# Designing a minibinder against a LURP-one-related protein

The target is a LURP-one-related protein from Chryseobacterium, or possibly one domain of it.

Target sequence: MEYKIVFSKNSTDIVDSSGSIIFKTVCKTYFFKRKYFVYDSTDNLLLVFQKTDFLLIFLKTKILLNNLDHSFEYKKSGLSYFLIMNDITITFRGMLVGYLRTQFIADNKIIGYINEEYEFPNNKMNITFINEDRLNQYCLILFIIATVNYWDSH

Starting binder sequence: GILERLYEQLKRELAKIGDFTPEQVKKLNKVDKMVDRVLDKIESSPEDIEKDVEQFVKIIDMAEEILQ

Co-folded model of the target and the binder:
């Protein structure tokens, strides 16, 4: 299973290999906050989260609304990102070395990969999962929450 | 924040190169661990934030030197 990140005028989308939109993410900017709204392919609102700039140095994240079928906690520790659910934790860690693909880990098992290739103004990013699994959508959600602030490089 | 932007800018420059020697990989992995530690410190204990931001910038500079 392969997914791509597609940038458009008013949204950033995750699309599958057929080009179908899986998630559409829209940003609304407020004075010192940005709110992100994640929709499914039929425009149902799935998730709202907020990024607040702490001391103008780093961003803090707060989940404001979750309409997905499972609750979770989002956590960042250094370069590692976690989506914590009752029975499983999904994580990935940012890496500087490009040939060592970033890995989604769940229960100490690799379940997917993030590949990033240089391109101006935004790098091309592809996500590949080893198996069809209900966790895959939550890996995509974690990826959106963790990386959306880098999409605002315009 | 500025710290996330600097780290991602470095990642973009490294992705542009694409290939590294085993020695460069070893050194870049060490840089990753140093970044991880400093970011965790800033986020958990920001009372020394000015010094820790300076250390972060030095770590980024080390990564750039590895490429020379």
């Amino acid at each position: 299973m392969e997914y791509k990140i597609v940038f458009s005028k008013n949204s950033t989308d995750i699309v599958d290999s057929s080009g179908s939109i899986i998630f559409k993410t829209v940003c609304k900017t407020y004075f010192f906050k940005r709110k992100y709204f994640v929709y499914d392919s039929t425009d149902n609102l799935l998730l709202v989260f907020q990024k607040t700039d702490f001391l103008l140095i780093f961003l803090k994240t707060k989940i404001l609304l979750n309409n997905l079928d499972h609750s979770f906690e989002y956590k960042k520790s250094g370069l590692s990102y976690f989506l914590i659910m009752n029975d499983i934790t999904i994580t990935f860690r940012g890496m500087l070395v490009g040939y060592l693909r970033t890995q989604f880990i769940a229960d100490n098992k690799i379940i997917g990969y993030i590949n990033e290739e240089y391109e101006f103004p935004n790098n091309k990013m592809n996500i590949t999962f080893i198996n069809e699994d209900r966790l895959n959508q939550y890996c995509l959600i974690l990826f959106i929450i963790a990386t959306v602030n880098y999409w605002d490089s315009h | 924040g500025i710290l996330e932007r600097l780290y991602e800018q470095l990642k973009r420059e490294l992705a542009k190169i694409g290939d590294f020697t085993p020695e460069q990989v070893k050194k870049l992995n060490k840089v990753d661990k140093m970044v991880d530690r400093v970011l965790d410190k800033i986020e958990s204990s920001p009372e020394d934030i000015e010094k820790d931001v300076e250390q972060f910038v030095k770590i980024i500079d080390m990564a750039e030197e590895i490429l020379q």

Every structure and binding outcome described here is computed, not measured.

## 1. D32W

The binder's D32, on helix 2, hydrogen-bonds with the target's R93 and the backbone of L96, and lies against M95 and L96. With tryptophan here, the variant scores below the starting design, which remains the template. The model cannot place this variant reliably. A bulky indole probably suits the spot poorly, since it cannot accept hydrogen bonds as a carboxylate does.

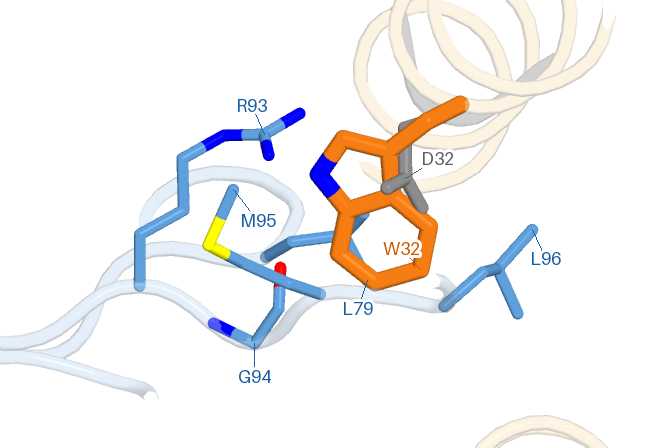
D32W overlaid on the earlier pose near target R93, M95 and L96, with the old side chain gray, the new one orange and target residues blue. Dashes in these pictures mark polar contacts in a single prediction; some don't hold up in repeat predictions, and the text doesn't count them.

## 2. E43D + P46A

E43, on helix 2, rests against the target's F58 and forms a salt bridge with its K76, while the binder's loop residue P46 has no consistent partner. Computed binding goes down, and the docking becomes uncertain. Aspartate may be too short to reach the lysine, or the loop may need proline's rigidity; the paired changes leave this open.

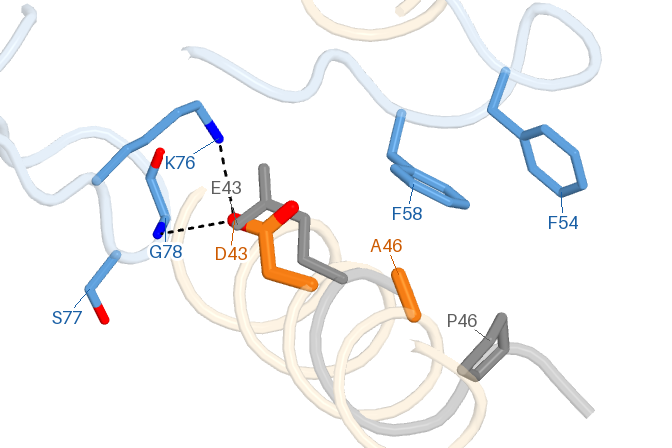
E43D + P46A with target F54, F58 and K76.

## 3. K16W

K16, on helix 1, leans on the target's Y118. Tryptophan in its place comes out behind in the prediction. An aromatic pairing is chemically plausible, but no dependable binding mode emerges, so there are no contacts to explain the loss.

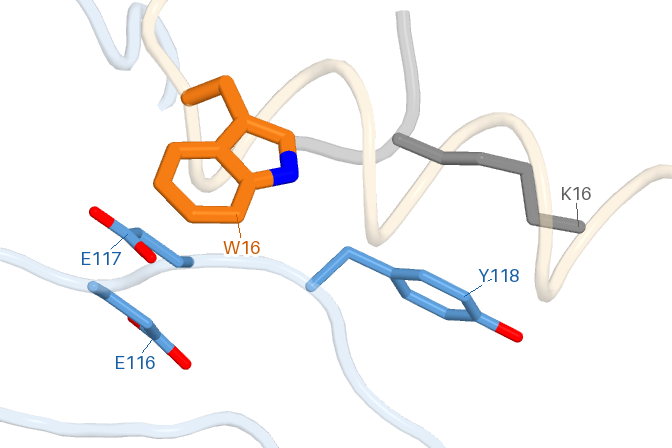
K16W overlaid on the earlier pose beside target E116, E117 and Y118.

## 4. N29Y + D32E

Both changes are on helix 2, where N29 only grazes the target's V97 and D32 hydrogen-bonds with its R93 and L96. The variant is predicted to bind more weakly and has no trustworthy placement. Glutamate keeps the charge but adds length, so position 32 may have little spare room, as D32W also suggests. The new tyrosine could equally be responsible.

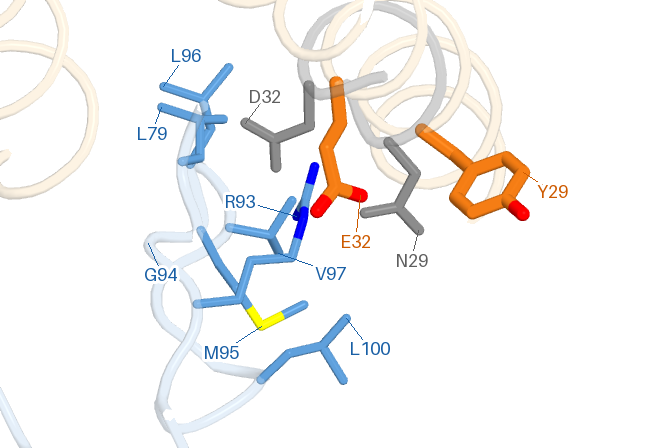
N29Y + D32E overlaid on the earlier pose near target R93, L96 and V97.

## 5. Y7H

Y7, on helix 1, lays its ring against the target's L79 and L96. Histidine here is expected to reduce affinity, and the model no longer settles on a pose. A smaller, more polar ring presumably covers these leucines less well.

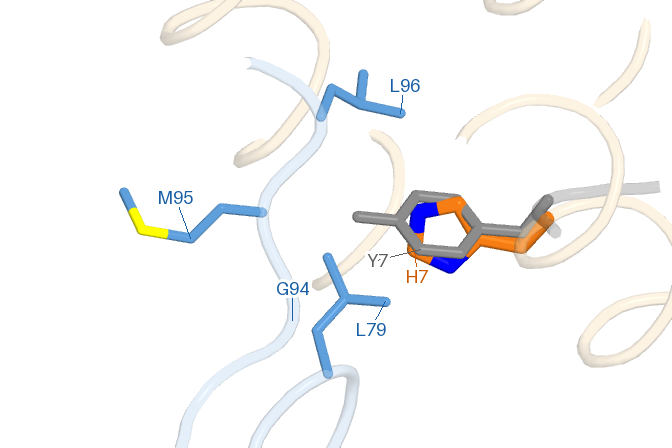
Y7H overlaid on the earlier pose with target L79 and L96.

## 6. Y7W + K11R

These positions are a turn apart on helix 1. Y7 touches the target's L79 and L96, and K11 lies along L96 while pairing with the target's E116. This variant scores above the template and replaces it.

W7 keeps both leucines and also reaches the target's Y150; R11 keeps the E116 salt bridge but leaves L96. Elsewhere, the binder's D32 gains a salt bridge with the target's R93. The broader ring may bury more hydrophobic surface, although this variant alone cannot divide the credit.

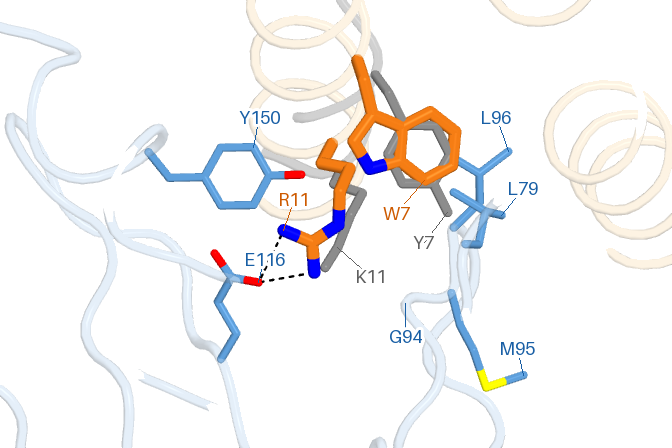
Y7W + K11R with target L79, L96, E116 and Y150.

## 7. V35L

V35, on helix 2, touches the target's L79. With leucine, computed binding goes up, and the change is carried forward. L35 itself merely brushes the target's L96, but the binder's W7 now also meets the target's G94 and M95. The benefit may therefore be indirect, with leucine helping to seat the tryptophan.

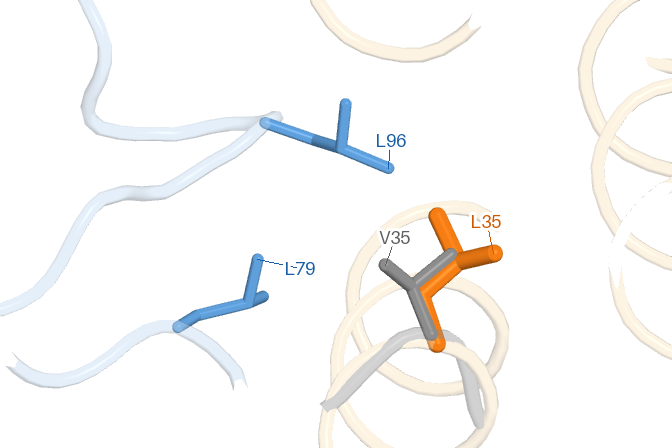
V35L with target L79 and L96.

## 8. W7Y

W7 now contacts the target's L79, G94, M95, L96 and Y150. Restoring tyrosine while keeping R11 gives a variant that is predicted to bind more weakly, so W7 stays.

Y7 holds both leucines and hydrogen-bonds to the G94 backbone, but loses M95 and Y150. This isolates a contribution from tryptophan. Together with the histidine result, it suggests that broad aromatic coverage matters more here than an extra hydrogen bond.

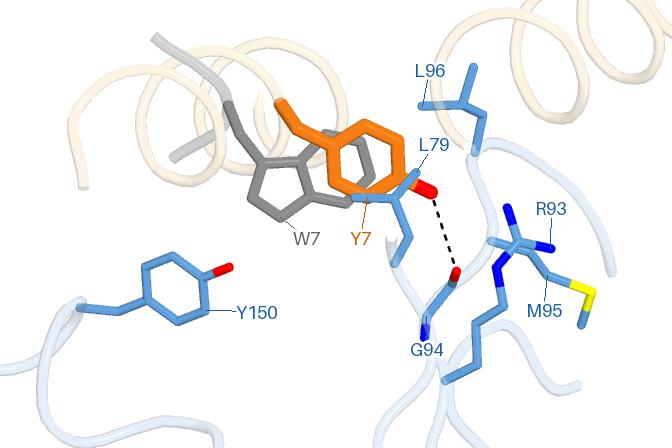
W7Y with target L79, G94, M95, L96 and Y150.

## 9. D36N

In the template, D36 on helix 2 touches the target's L79, hydrogen-bonds to its backbone and forms a salt bridge with the target's R93. Asparagine comes out far behind in the prediction.

N36 preserves the L79 interactions but loses R93, and some contacts shift elsewhere. Because the two side chains are almost the same shape, the missing negative charge is the likeliest cause.

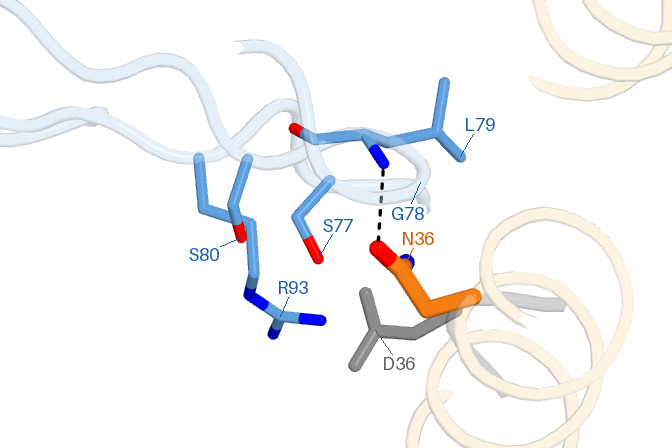
D36N with target L79 and R93.

## 10. E4R + L28K

E4, on helix 1, nestles against the target's F58, L59 and Y150 and hydrogen-bonds to the L59 backbone. L28, on helix 2, touches the target's V97. Computed binding goes down sharply, leaving no credible pose. One change reverses a charge and the other puts a charge at a hydrophobic contact, so either could account for the drop.

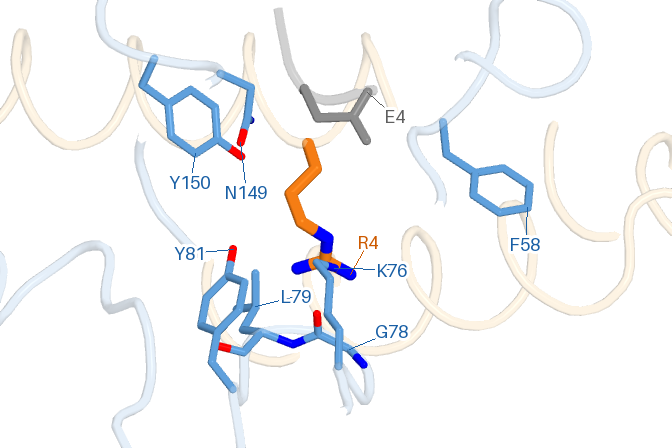
The E4R change overlaid on the earlier pose near target F58, K76 and Y150.

## 11. E4Q

Here E4 alone changes, from the glutamate that touches the target's F58, L59 and Y150 to its neutral amide. The variant scores below the template. Q4 gives up those partners and hydrogen-bonds to the target's N149 instead. The carboxylate is probably the better acceptor for the L59 backbone, holding the side chain against the nearby rings.

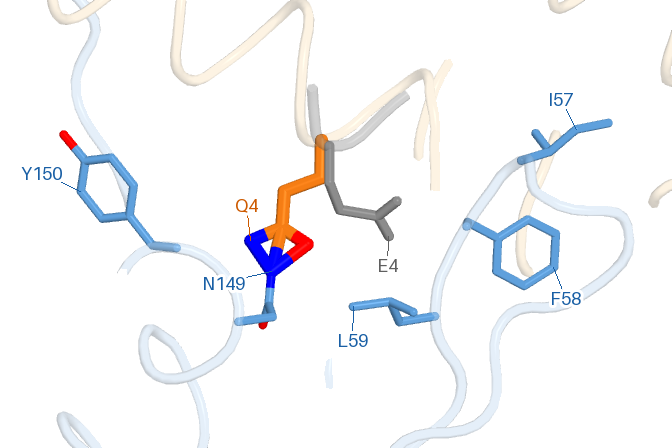
E4Q with target F58, L59, N149 and Y150.

## 12. L14V

L14, on helix 1, contacts the target's L96 and Y99, with a backbone hydrogen bond to the latter. Valine is expected to enhance affinity, and this variant becomes the template. V14 keeps L96 and trades Y99 for the target's V97. The shorter side chain may let this hydrophobic target loop settle more comfortably, though the contacts alone do not show why the trade pays.

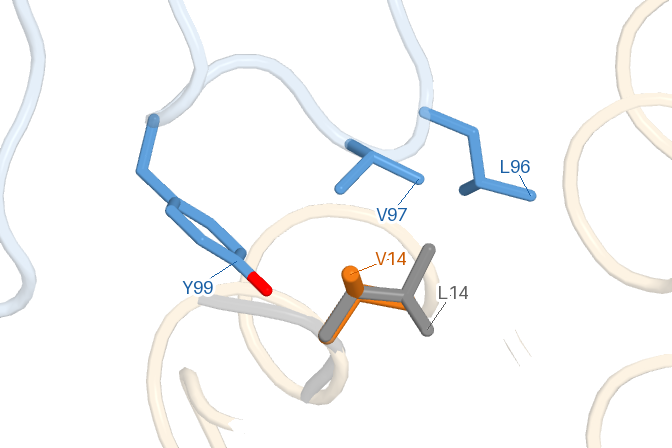
L14V with target L96, V97 and Y99.

## 13. L39M

L39, on helix 2, lies over the target's G78 and L79. Methionine comes out ahead in the prediction and joins the template.

Its partners are unchanged, and the differences appear elsewhere. The binder's R11 gains contact with the target's G94 and hydrogen bonds with M95 and R101, while the binder's W7 loses the target's Y150. A flexible, unbranched side chain may allow a small resettling of the helices, but the local contacts do not explain the gain.

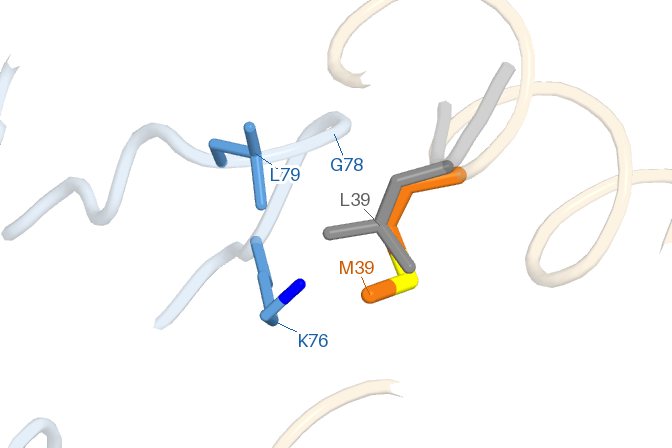
L39M with target K76, G78 and L79.

## 14. E8Y

E8, on helix 1, touches the target's Y150 and sits close to the like-charged target residue E116. With tyrosine, the variant is predicted to bind more weakly, and E8 is retained.

Y8 keeps Y150 and removes the apparent repulsion, but the binder's W7 shifts toward the target's G94 and Y150 and away from M95 and L96. Disturbing that neighbor probably costs more than relieving the charge gains.

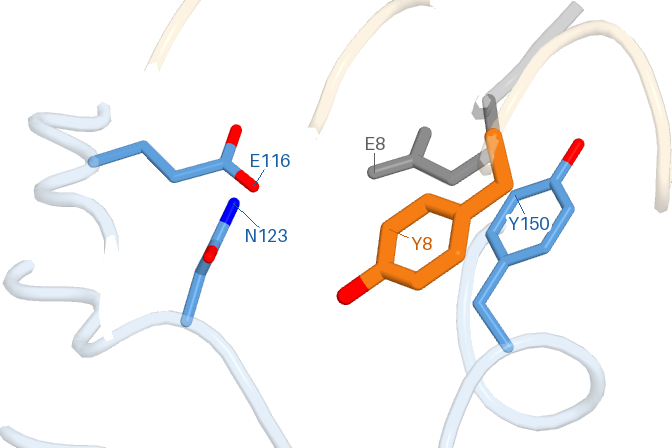
E8Y with target E116, N123 and Y150.

## 15. I49M

I49, on helix 3, contacts the target's F54, I57 and F58. Methionine scores about level with the template, which is kept. M49 has the same partners; the binder's P46 picks up the two phenylalanines, while its V53 loses the target's I57 and its W7 loses M95. The patch seems to accept either hydrophobic shape.

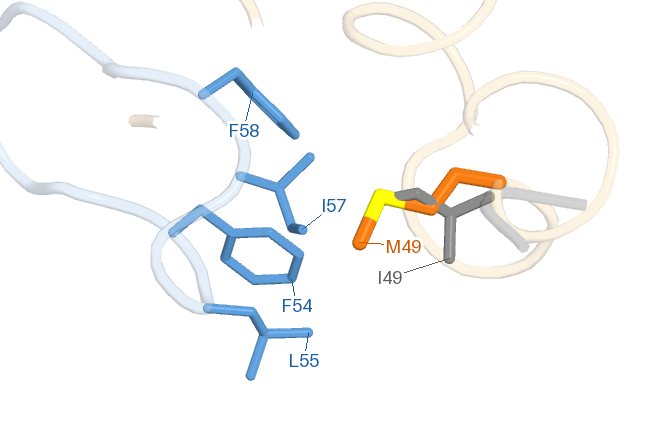
I49M with target F54, I57 and F58.

## 16. E4A + L10V

Both changes shorten helix 1 side chains: E4, which engages the target's F58, L59 and Y150, and L10, which touches its L96. The variant scores far below the template and cannot be docked with confidence. Losing the carboxylate fits the E4Q result, but valine may also fall short of L96, and their shares cannot be separated.

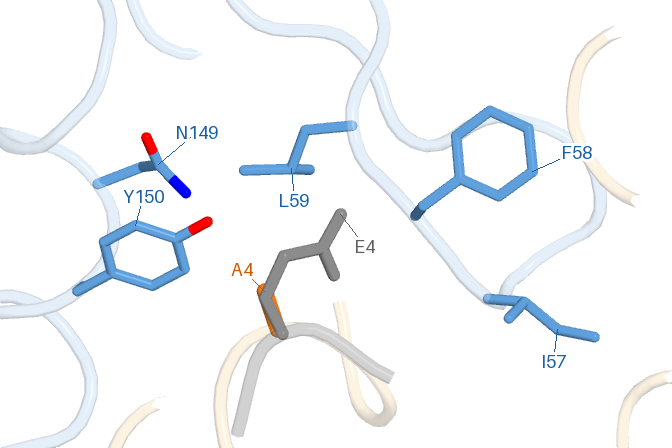
The E4A change with target F58, L59 and Y150.

## The final design and what the target wants

The best design is the template reached at variant 13, carrying Y7W + K11R + L14V + V35L + L39M. It is predicted to bind far more tightly than the starting design, with a confidently modelled interface.

Final binder sequence: GILERLWEQLRREVAKIGDFTPEQVKKLNKVDKMLDRVMDKIESSPEDIEKDVEQFVKIIDMAEEILQ

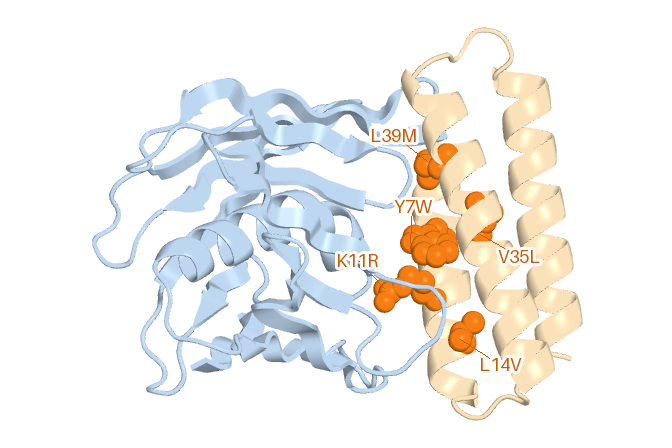
The whole final complex, with the target pale blue, the binder pale orange and side chains that differ from the start as orange spheres.

The predictions favor hydrophobic cover for the target's L79 and its M95–V97 loop. Binder position 7 does best with a large aromatic, tryptophan, supported by L10, V14, L28 and V31 around the target's L96. Size needs tuning at each site: the binder prefers valine at 14, leucine at 35 and methionine at 39. Binder R11 hydrogen-bonds with the target's M95 and T102 in the final model, although arginine was never tested on its own.

A second hydrophobic patch, the target's F54, I57 and F58, takes the binder's I2, L3, I42, I49 and V53. Backbone hydrogen bonds from binder residues 2 and 3 fasten the start of helix 1 to the target's I57, and position 49 tolerates isoleucine or methionine.

Around these patches, the predictions favor well-placed acids: binder D32 and D36 at the target's R93, binder E43 at the target's K76, and binder E4 at the target's L59 backbone. The evidence for charge is clearest at positions 36 and 4, where even the matching amides lower computed binding. Avoid neutralizing those acids, shrinking the ring at 7, or introducing tryptophan at 16 or 32 or tyrosine at 8. An apparent flaw such as the binder's E8 near the target's E116 is best judged by what its replacement does to the neighboring contacts.